# Side-chain changes in a nanobody against ribonuclease VapC

The helical site on ribonuclease VapC from Bacteroidota mixes aromatic and aliphatic side chains with lysine, arginine and glutamate. The chemical problem for a binder is to cover the nonpolar surface without stranding the polar groups beside it. Nothing here is measured in a laboratory: the structures are computed, and each effect is judged from how a prediction model scores the interface.

Target sequence: MICLDTSVFIDYFRKKNKERTLLFQLADQRKTFLTTSITKFEVLRGATKAQQFFWETIFGRIEVLPFDDESANIAADIFQKLKSQNKLIGIPDLLIASVAIQHQLPLATLNTREFEKVNDLKLYSN

Starting nanobody: QVQLVESGGGLVQAGGSLRLSCAASGSISNIIIMGWYRQAPGKQRELVAAIGITVGTLYADSVKGRFTLSRDNAKNTVYLQMNSLKPEDTAVYYCNVISFLEYWGQGTQVTVSS

The predicted pose of the binder on its target:
Amino acid sequence: MICLDTSVFIDYFRKKNKERTLLFQLADQRKTFLTTSITKFEVLRGATKAQQFFWETIFGRIEVLPFDDESANIAADIFQKLKSQNKLIGIPDLLIASVAIQHQLPLATLNTREFEKVNDLKLYSN
Amino acid sequence: QVQLVESGGGLVQAGGSLRLSCAASGSISNIIIMGWYRQAPGKQRELVAAIGITVGTLYADSVKGRFTLSRDNAKNTVYLQMNSLKPEDTAVYYCNVISFLEYWGQGTQVTVSS
Repeated sequence: MICLDTSVFIDYFRKKNKERTLLFQLADQRKTFLTTSITKFEVLRGATKAQQFFWETIFGRIEVLPFDDESANIAADIFQKLKSQNKLIGIPDLLIASVAIQHQLPLATLNTREFEKVNDLKLYSN
Repeated sequence: QVQLVESGGGLVQAGGSLRLSCAASGSISNIIIMGWYRQAPGKQRELVAAIGITVGTLYADSVKGRFTLSRDNAKNTVYLQMNSLKPEDTAVYYCNVISFLEYWGQGTQVTVSS
């Protein structure tokens, strides 16, 4: 099972040739996906009415993991570690990482430079 | 691959009705959204109505209450019932099907005379 971050969905949406997207390649390999409620928020907040309909149809087919109390504890721990190292990342990425770590899931992302700073996070390599 | 066959367009008087159909064939098991867009001369293509497998039906505000989208799952066919037609509904109507790829019909002309 692979957790998808926001960049994977945006890449799919923006490219004309969907066959060249990471999302398509993972689906073509018959990988099982899930995502986080943070990613769902990020995708929907900028969507037009038609785009929101498309995304909600997609999110009805894949599991969306909640950000919960355990995620918050993990997120706080990651934040303190990165702050002490002067390597802070954006808050949405931090929250996404916390959910992936909580469930022991590899994260698929196109934003590897930010997420590789989180030591406890496994990045999916294609 | 998905092939789309559209039918039902034509010329109609204002206040009249038309029913468009779009039948999908080929690799249809992964279809998640079916619907209609339209494009009037000199305007951008706009959504008219769409139906998703995990959500209901979305209508453009300009057609709510006048148009009804329905789906026959056994035939993989979507129908657009267009009632109380107005001259501003004049456009080429395109069937749109989304699986992992996006597919478009050839378009069918709807002309509403006043």

Numbering runs sequentially along each chain and follows no antibody scheme. In the starting model, the binder's CDR1 and CDR2 meet the target between K49 and R61, while CDR3 reaches target Y12, K18, E19, F24, A27 and F54. In the framework, binder D61 forms a salt bridge with target K49. Each trial alters the running best, and its changes are carried forward only if they improve on it.

## Trial 1: I to F at position 32, T to Y at position 54, L to V at position 58

Binder I32, in CDR1, rests against target I58 and R61. In CDR2, binder T54 hydrogen-bonds to the backbone of target T57 and touches G60, while binder L58 lies on target K49 and F53. The variant underperforms the starting design in silico. No reliable binding arrangement emerges; the added rings may crowd the helix, but no single change can be blamed.

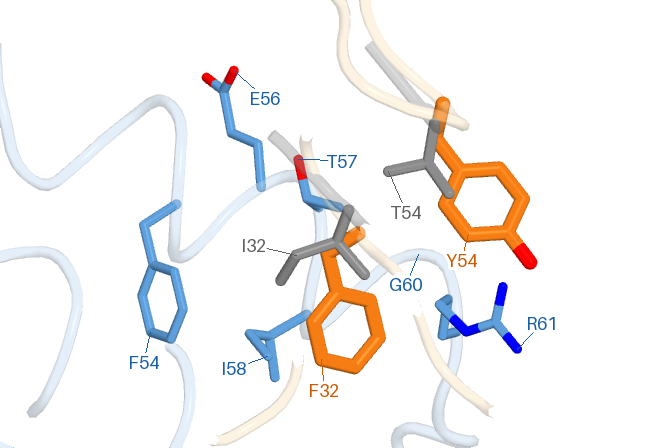
T to Y at position 54 and I to F at position 32 near target T57, I58, G60 and R61, with old side chains gray, new ones orange and target residues blue. These views use one predicted model apiece and draw its polar contacts as dashes; the description keeps to bonds found in a majority of the models.

## Trial 2: A to V at position 50, G to M at position 52, I to V at position 53

In CDR2, binder A50 contacts target F53, binder G52 grazes target F53 and T57, and binder I53 meets target R61. Predicted binding is weaker. The model cannot place the variant with confidence, possibly because two small residues facing the same target ring grow at once.

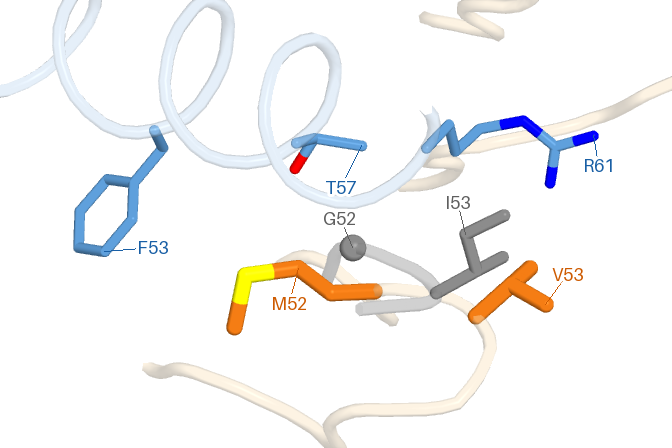
G to M at position 52 and I to V at position 53, with target F53, T57 and R61.

## Trial 3: I to L at position 33, I to V at position 53, F to Y at position 100

Binder I33, in CDR1, sits against target F53, F54 and T57, and binder I53 against target R61. In CDR3, binder F100 covers target F24 and A27, with a backbone hydrogen bond to Y12. Although each change is conservative, the combination is inferior by the score. Its placement is uncertain, so contacts cannot explain the loss.

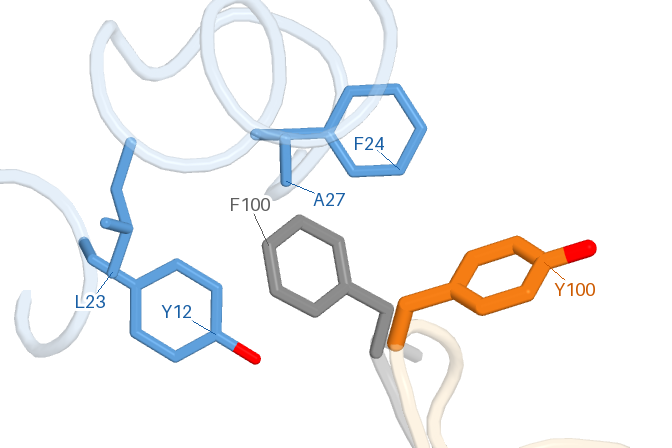
F to Y at position 100, overlaid on the earlier design's pose, with target Y12, L23, F24 and A27.

## Trial 4: G to S at position 56

Binder G56, in CDR2, only brushes target F53. The change is predicted to be deleterious, and leaves no dependable model of the complex. Glycine allows backbone angles that other residues strain to adopt, and the loop may need that freedom here.

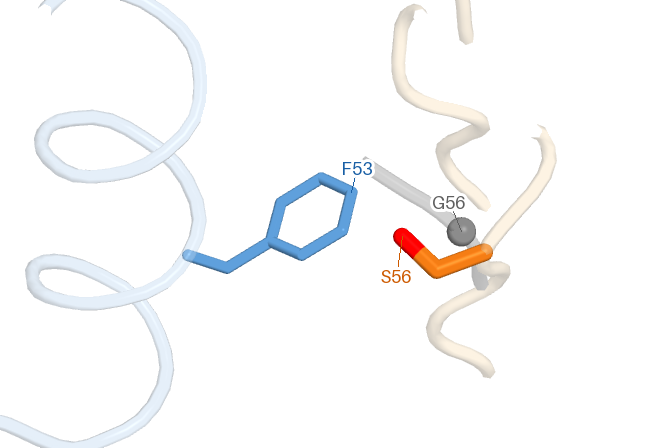
G to S at position 56, with target F53.

## Trial 5: A to N at position 50

The methyl group of binder A50 lies against target F53. With asparagine, the modelled interaction gets weaker and the binder's placement becomes unclear. A larger, polar amide probably fits poorly against a ring that cannot satisfy its hydrogen bonds.

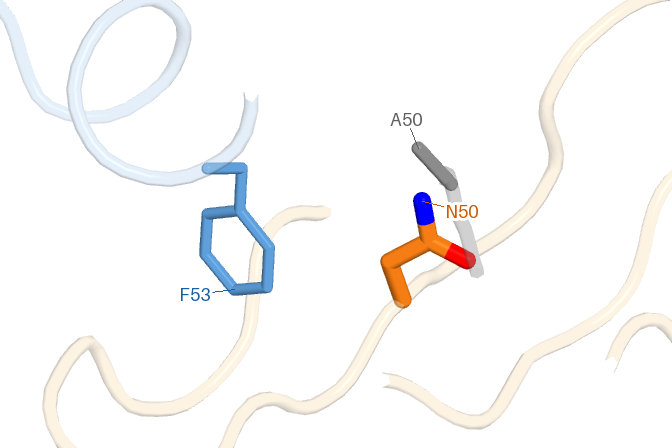
A to N at position 50, with target F53.

## Trial 6: G to S at position 52

Binder G52 makes only glancing contact with target F53 and T57. The serine variant outperforms the running best in silico and replaces it. Binder S52 fits against both residues and hydrogen-bonds to target T57, while binder I32 shifts from target I58 to T57. Serine likely fills a small gap and gives the threonine a polar partner.

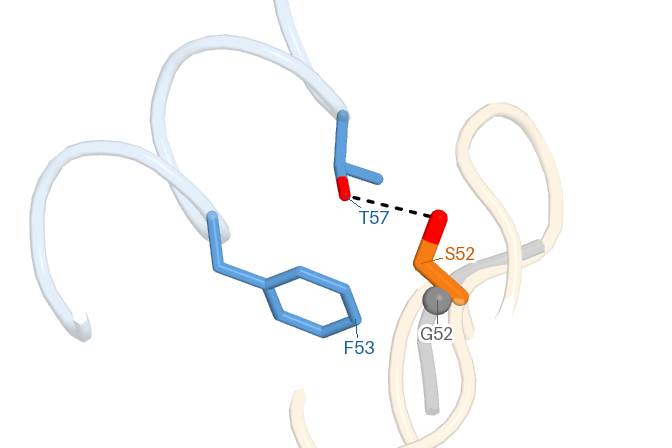
G to S at position 52, with target F53 and T57.

## Trial 7: I to R at position 53, T to I at position 54, L to F at position 58

Binder I53 touches target R61, binder T54 bonds to the backbone of target T57 beside G60, and binder L58 covers target K49 and F53. Predicted binding is much weaker, with no credible docking arrangement. Placing arginine near target R61, removing a hydroxyl and adding a ring could each contribute.

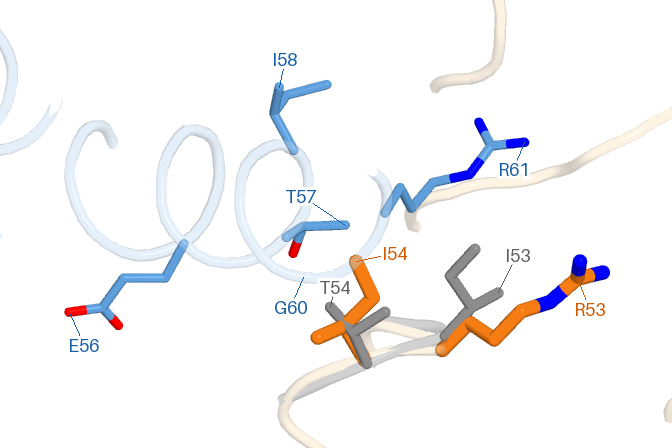
T to I at position 54 and I to R at position 53, overlaid on the earlier design's pose, with target T57, G60 and R61.

## Trial 8: G to D at position 56

Binder G56 lies at the fringe of target F53. Aspartate here is inferior by the score. It too scarcely reaches the ring, but binder S52 and T54 lose their hydrogen bonds to target T57, and binder I32 trades target R61 for I58. Since serine also weakens the prediction at position 56, a disturbed loop shape is a likelier cause than charge alone.

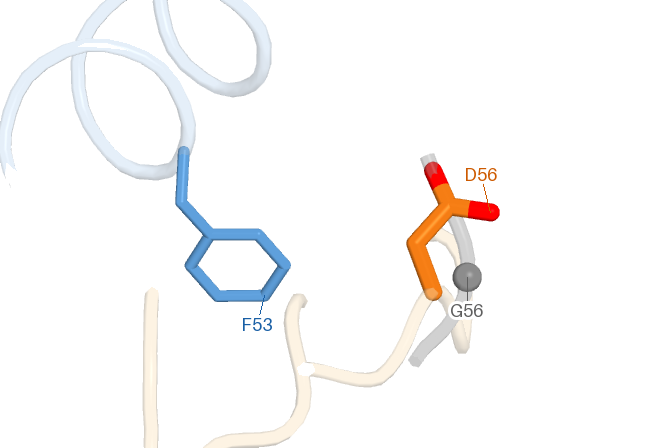
G to D at position 56, with target F53.

## Trial 9: S to R at position 52

Binder S52 nestles against target F53 and T57, hydrogen-bonding to the latter. The modelled interaction gets far weaker, and no trustworthy complex results. A space that suits serine probably cannot hold a long, charged side chain.

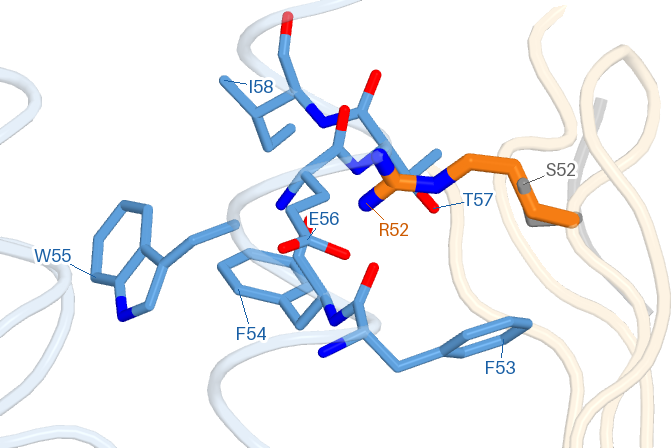
S to R at position 52, overlaid on the earlier design's pose, with target F53, F54, E56 and T57.

## Trial 10: V to F at position 55

Binder V55, in CDR2, contacts target F53 and E56. The variant underperforms in silico by a wide margin. The model finds no convincing fit, which suggests that a ring is too bulky this close to the helix.

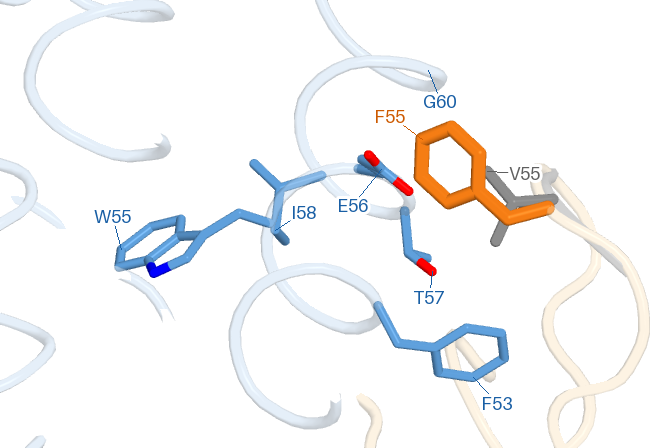
V to F at position 55, overlaid on the earlier design's pose, with target F53, E56 and T57.

## Trial 11: T to F at position 54

Binder T54 lies over target G60 and hydrogen-bonds to the backbone of target T57. Phenylalanine is predicted to be strongly deleterious, leaving the binding geometry unresolved. A rigid, nonpolar ring may be a poor match for exposed helix backbone.

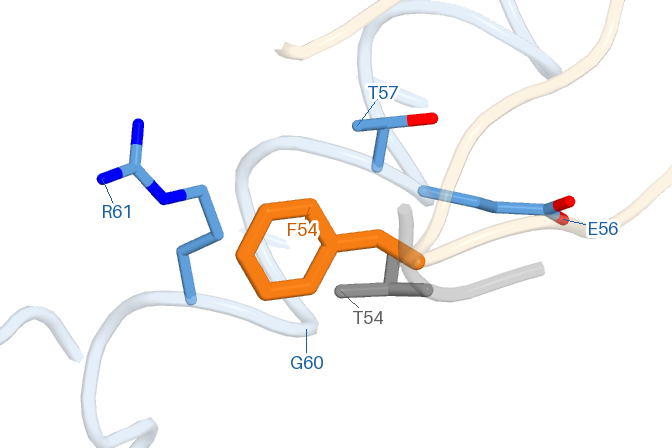
T to F at position 54, overlaid on the earlier design's pose, with target E56, T57, G60 and R61.

## Trial 12: Y to M at position 59

Binder Y59, in CDR2, has only marginal contact with target K49. The change is predicted to be neutral and is not kept. Methionine makes no consistent contact with the target, so this position probably contributes little to the interface.

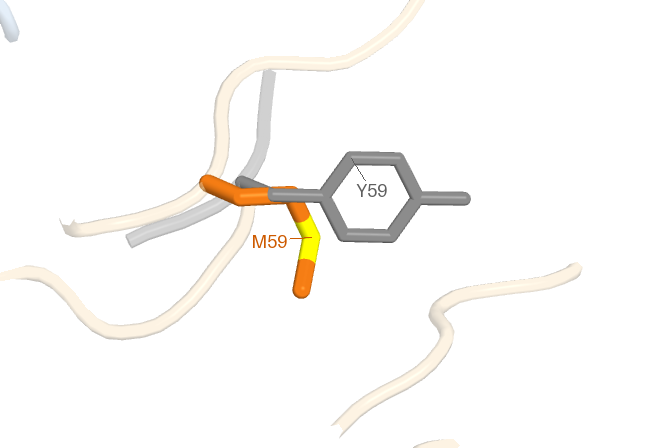
Y to M at position 59, with no target residue near enough to be drawn.

## Trial 13: A to G at position 50, S to Y at position 52, L to R at position 58

Binder A50, S52 and L58 all touch target F53; the serine also bonds to target T57, and the leucine reaches target K49. By the score, the variant is far inferior. It has no reliable placement, plausibly because the surface around the target ring is remade and a positive charge arrives near target K49.

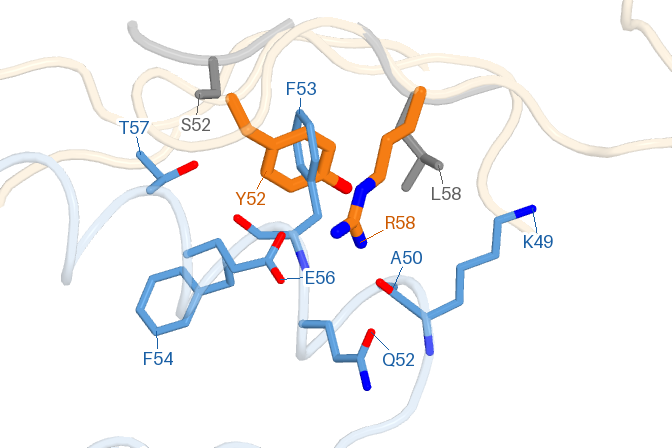
S to Y at position 52 and L to R at position 58, overlaid on the earlier design's pose, with target K49, F53 and T57.

## Trial 14: F to L at position 100

Binder F100 rests on target F24 and A27, and its backbone hydrogen-bonds to target Y12. Predicted binding is stronger with leucine, and this variant becomes the running best. Binder L100 keeps the hydrogen bond and the contact with target F24 but gives up A27. The contacts alone do not explain the gain; a smaller, more flexible side chain may simply seat more easily.

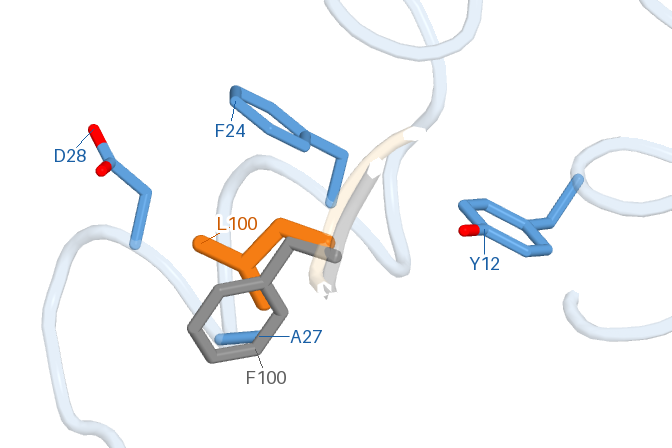
F to L at position 100, with target Y12, F24 and A27.

## Trial 15: S to R at position 52, L to I at position 58, Y to M at position 59

Binder S52 contacts target F53 and bonds to T57, binder L58 meets target K49 and F53, and binder Y59 now has no lasting target contact. The modelled interaction gets much weaker, and the complex is poorly defined. Arginine at position 52 causes a large loss on its own in trial 9, so it could suffice here.

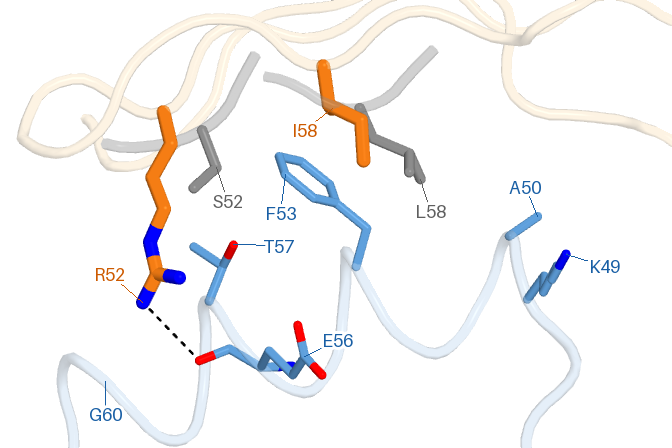
S to R at position 52 and L to I at position 58, with target K49, F53 and T57.

## Trial 16: I to P at position 32, V to L at position 55, L to M at position 101

Binder I32 touches target T57 and R61, and binder V55 touches target F53 and E56. In CDR3, binder L101 lies against target K18, E19 and F24. Together the changes are predicted to be highly deleterious, and no confident arrangement remains. Proline may distort CDR1 or leucine may crowd the helix, but the effects cannot be separated.

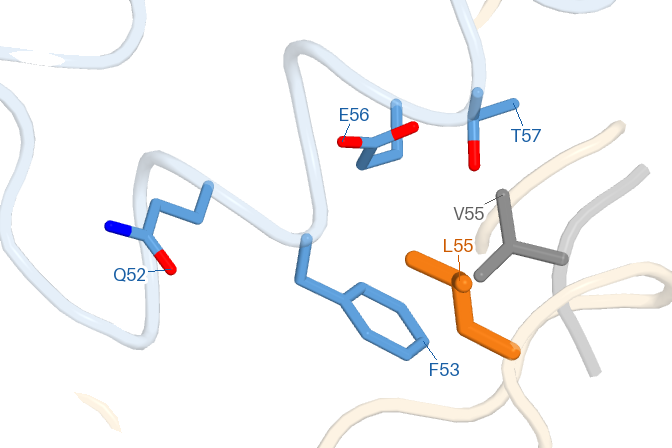
V to L at position 55, with target F53, E56 and T57.

## Trial 17: L to F at position 58

Binder L58 spans target K49 and F53. Predicted binding is far weaker with phenylalanine, and the model cannot settle on a placement. Valine, arginine and isoleucine here also belong to weaker combinations, so leucine's particular shape may matter, though only phenylalanine is tested alone.

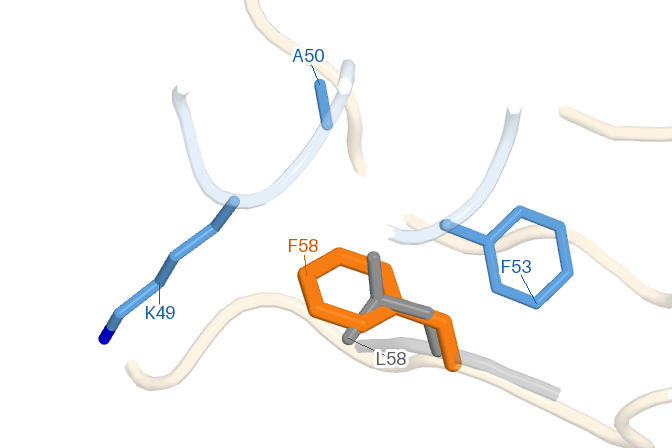
L to F at position 58, with target K49, A50 and F53.

## Trial 18: I to L at position 32, T to Q at position 54, S to T at position 99

Binder I32 contacts target T57 and R61, binder T54 bonds to the backbone of target T57 beside G60, and binder S99, in CDR3, grazes target Y12. The variant outperforms the running best in silico, and all three changes are kept.

Binder L32 retains only target R61, and binder T99 still just skims target Y12. Binder Q54 lacks the backbone hydrogen bond but lies along target T57, G60 and R61. Elsewhere, binder L100 gains side-chain packing with target Y12, and binder I53 leaves target R61. A flexible, polar glutamine may follow the helix better than the nonpolar or aromatic replacements, although no change can be credited alone.

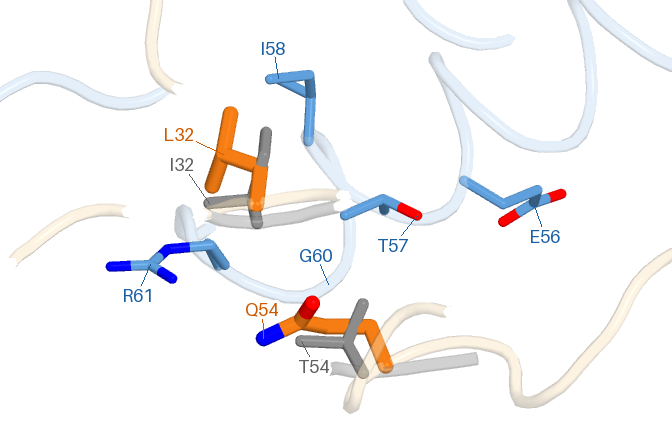
T to Q at position 54 and I to L at position 32, with target T57, G60 and R61.

## The final design and what the target favors

The best design overall comes from trial 18 and carries binder L32, S52, Q54, T99 and L100. It is far superior to the starting design by the score, though its predicted interface is only moderately confident.

Final nanobody: QVQLVESGGGLVQAGGSLRLSCAASGSISNILIMGWYRQAPGKQRELVAAISIQVGTLYADSVKGRFTLSRDNAKNTVYLQMNSLKPEDTAVYYCNVITLLEYWGQGTQVTVSS

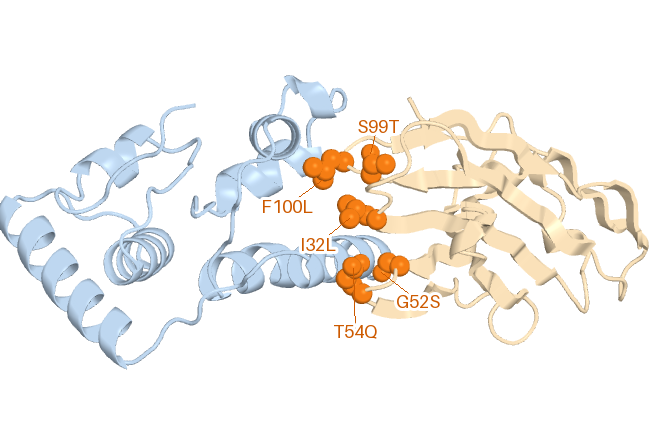
The final complex, with the target pale blue, the binder pale orange and side chains that differ from the start as orange spheres.

The predictions favor a close fit of small and aliphatic side chains around target F53, F54 and T57. Binder I33, A50, V55, L58 and I98 supply the nonpolar surface, and a small hydroxyl side chain at binder position 52 pairs with target T57. Glycine is preferred at binder position 56, probably for loop shape. Near target G60 and R61, binder L32 and a flexible, polar Q54 are favored as part of a combination.

On the patch around target Y12 and F24, leucine is preferred to phenylalanine at binder position 100, with L101 beside it. The salt bridge from binder D61 to target K49 persists, although its contribution is untested.

The predictions chiefly disfavor added bulk against the helix bearing target F53: arginine at binder position 52 and phenylalanine at binder positions 54, 55 or 58. They also argue against asparagine at binder position 50 and serine or aspartate at 56.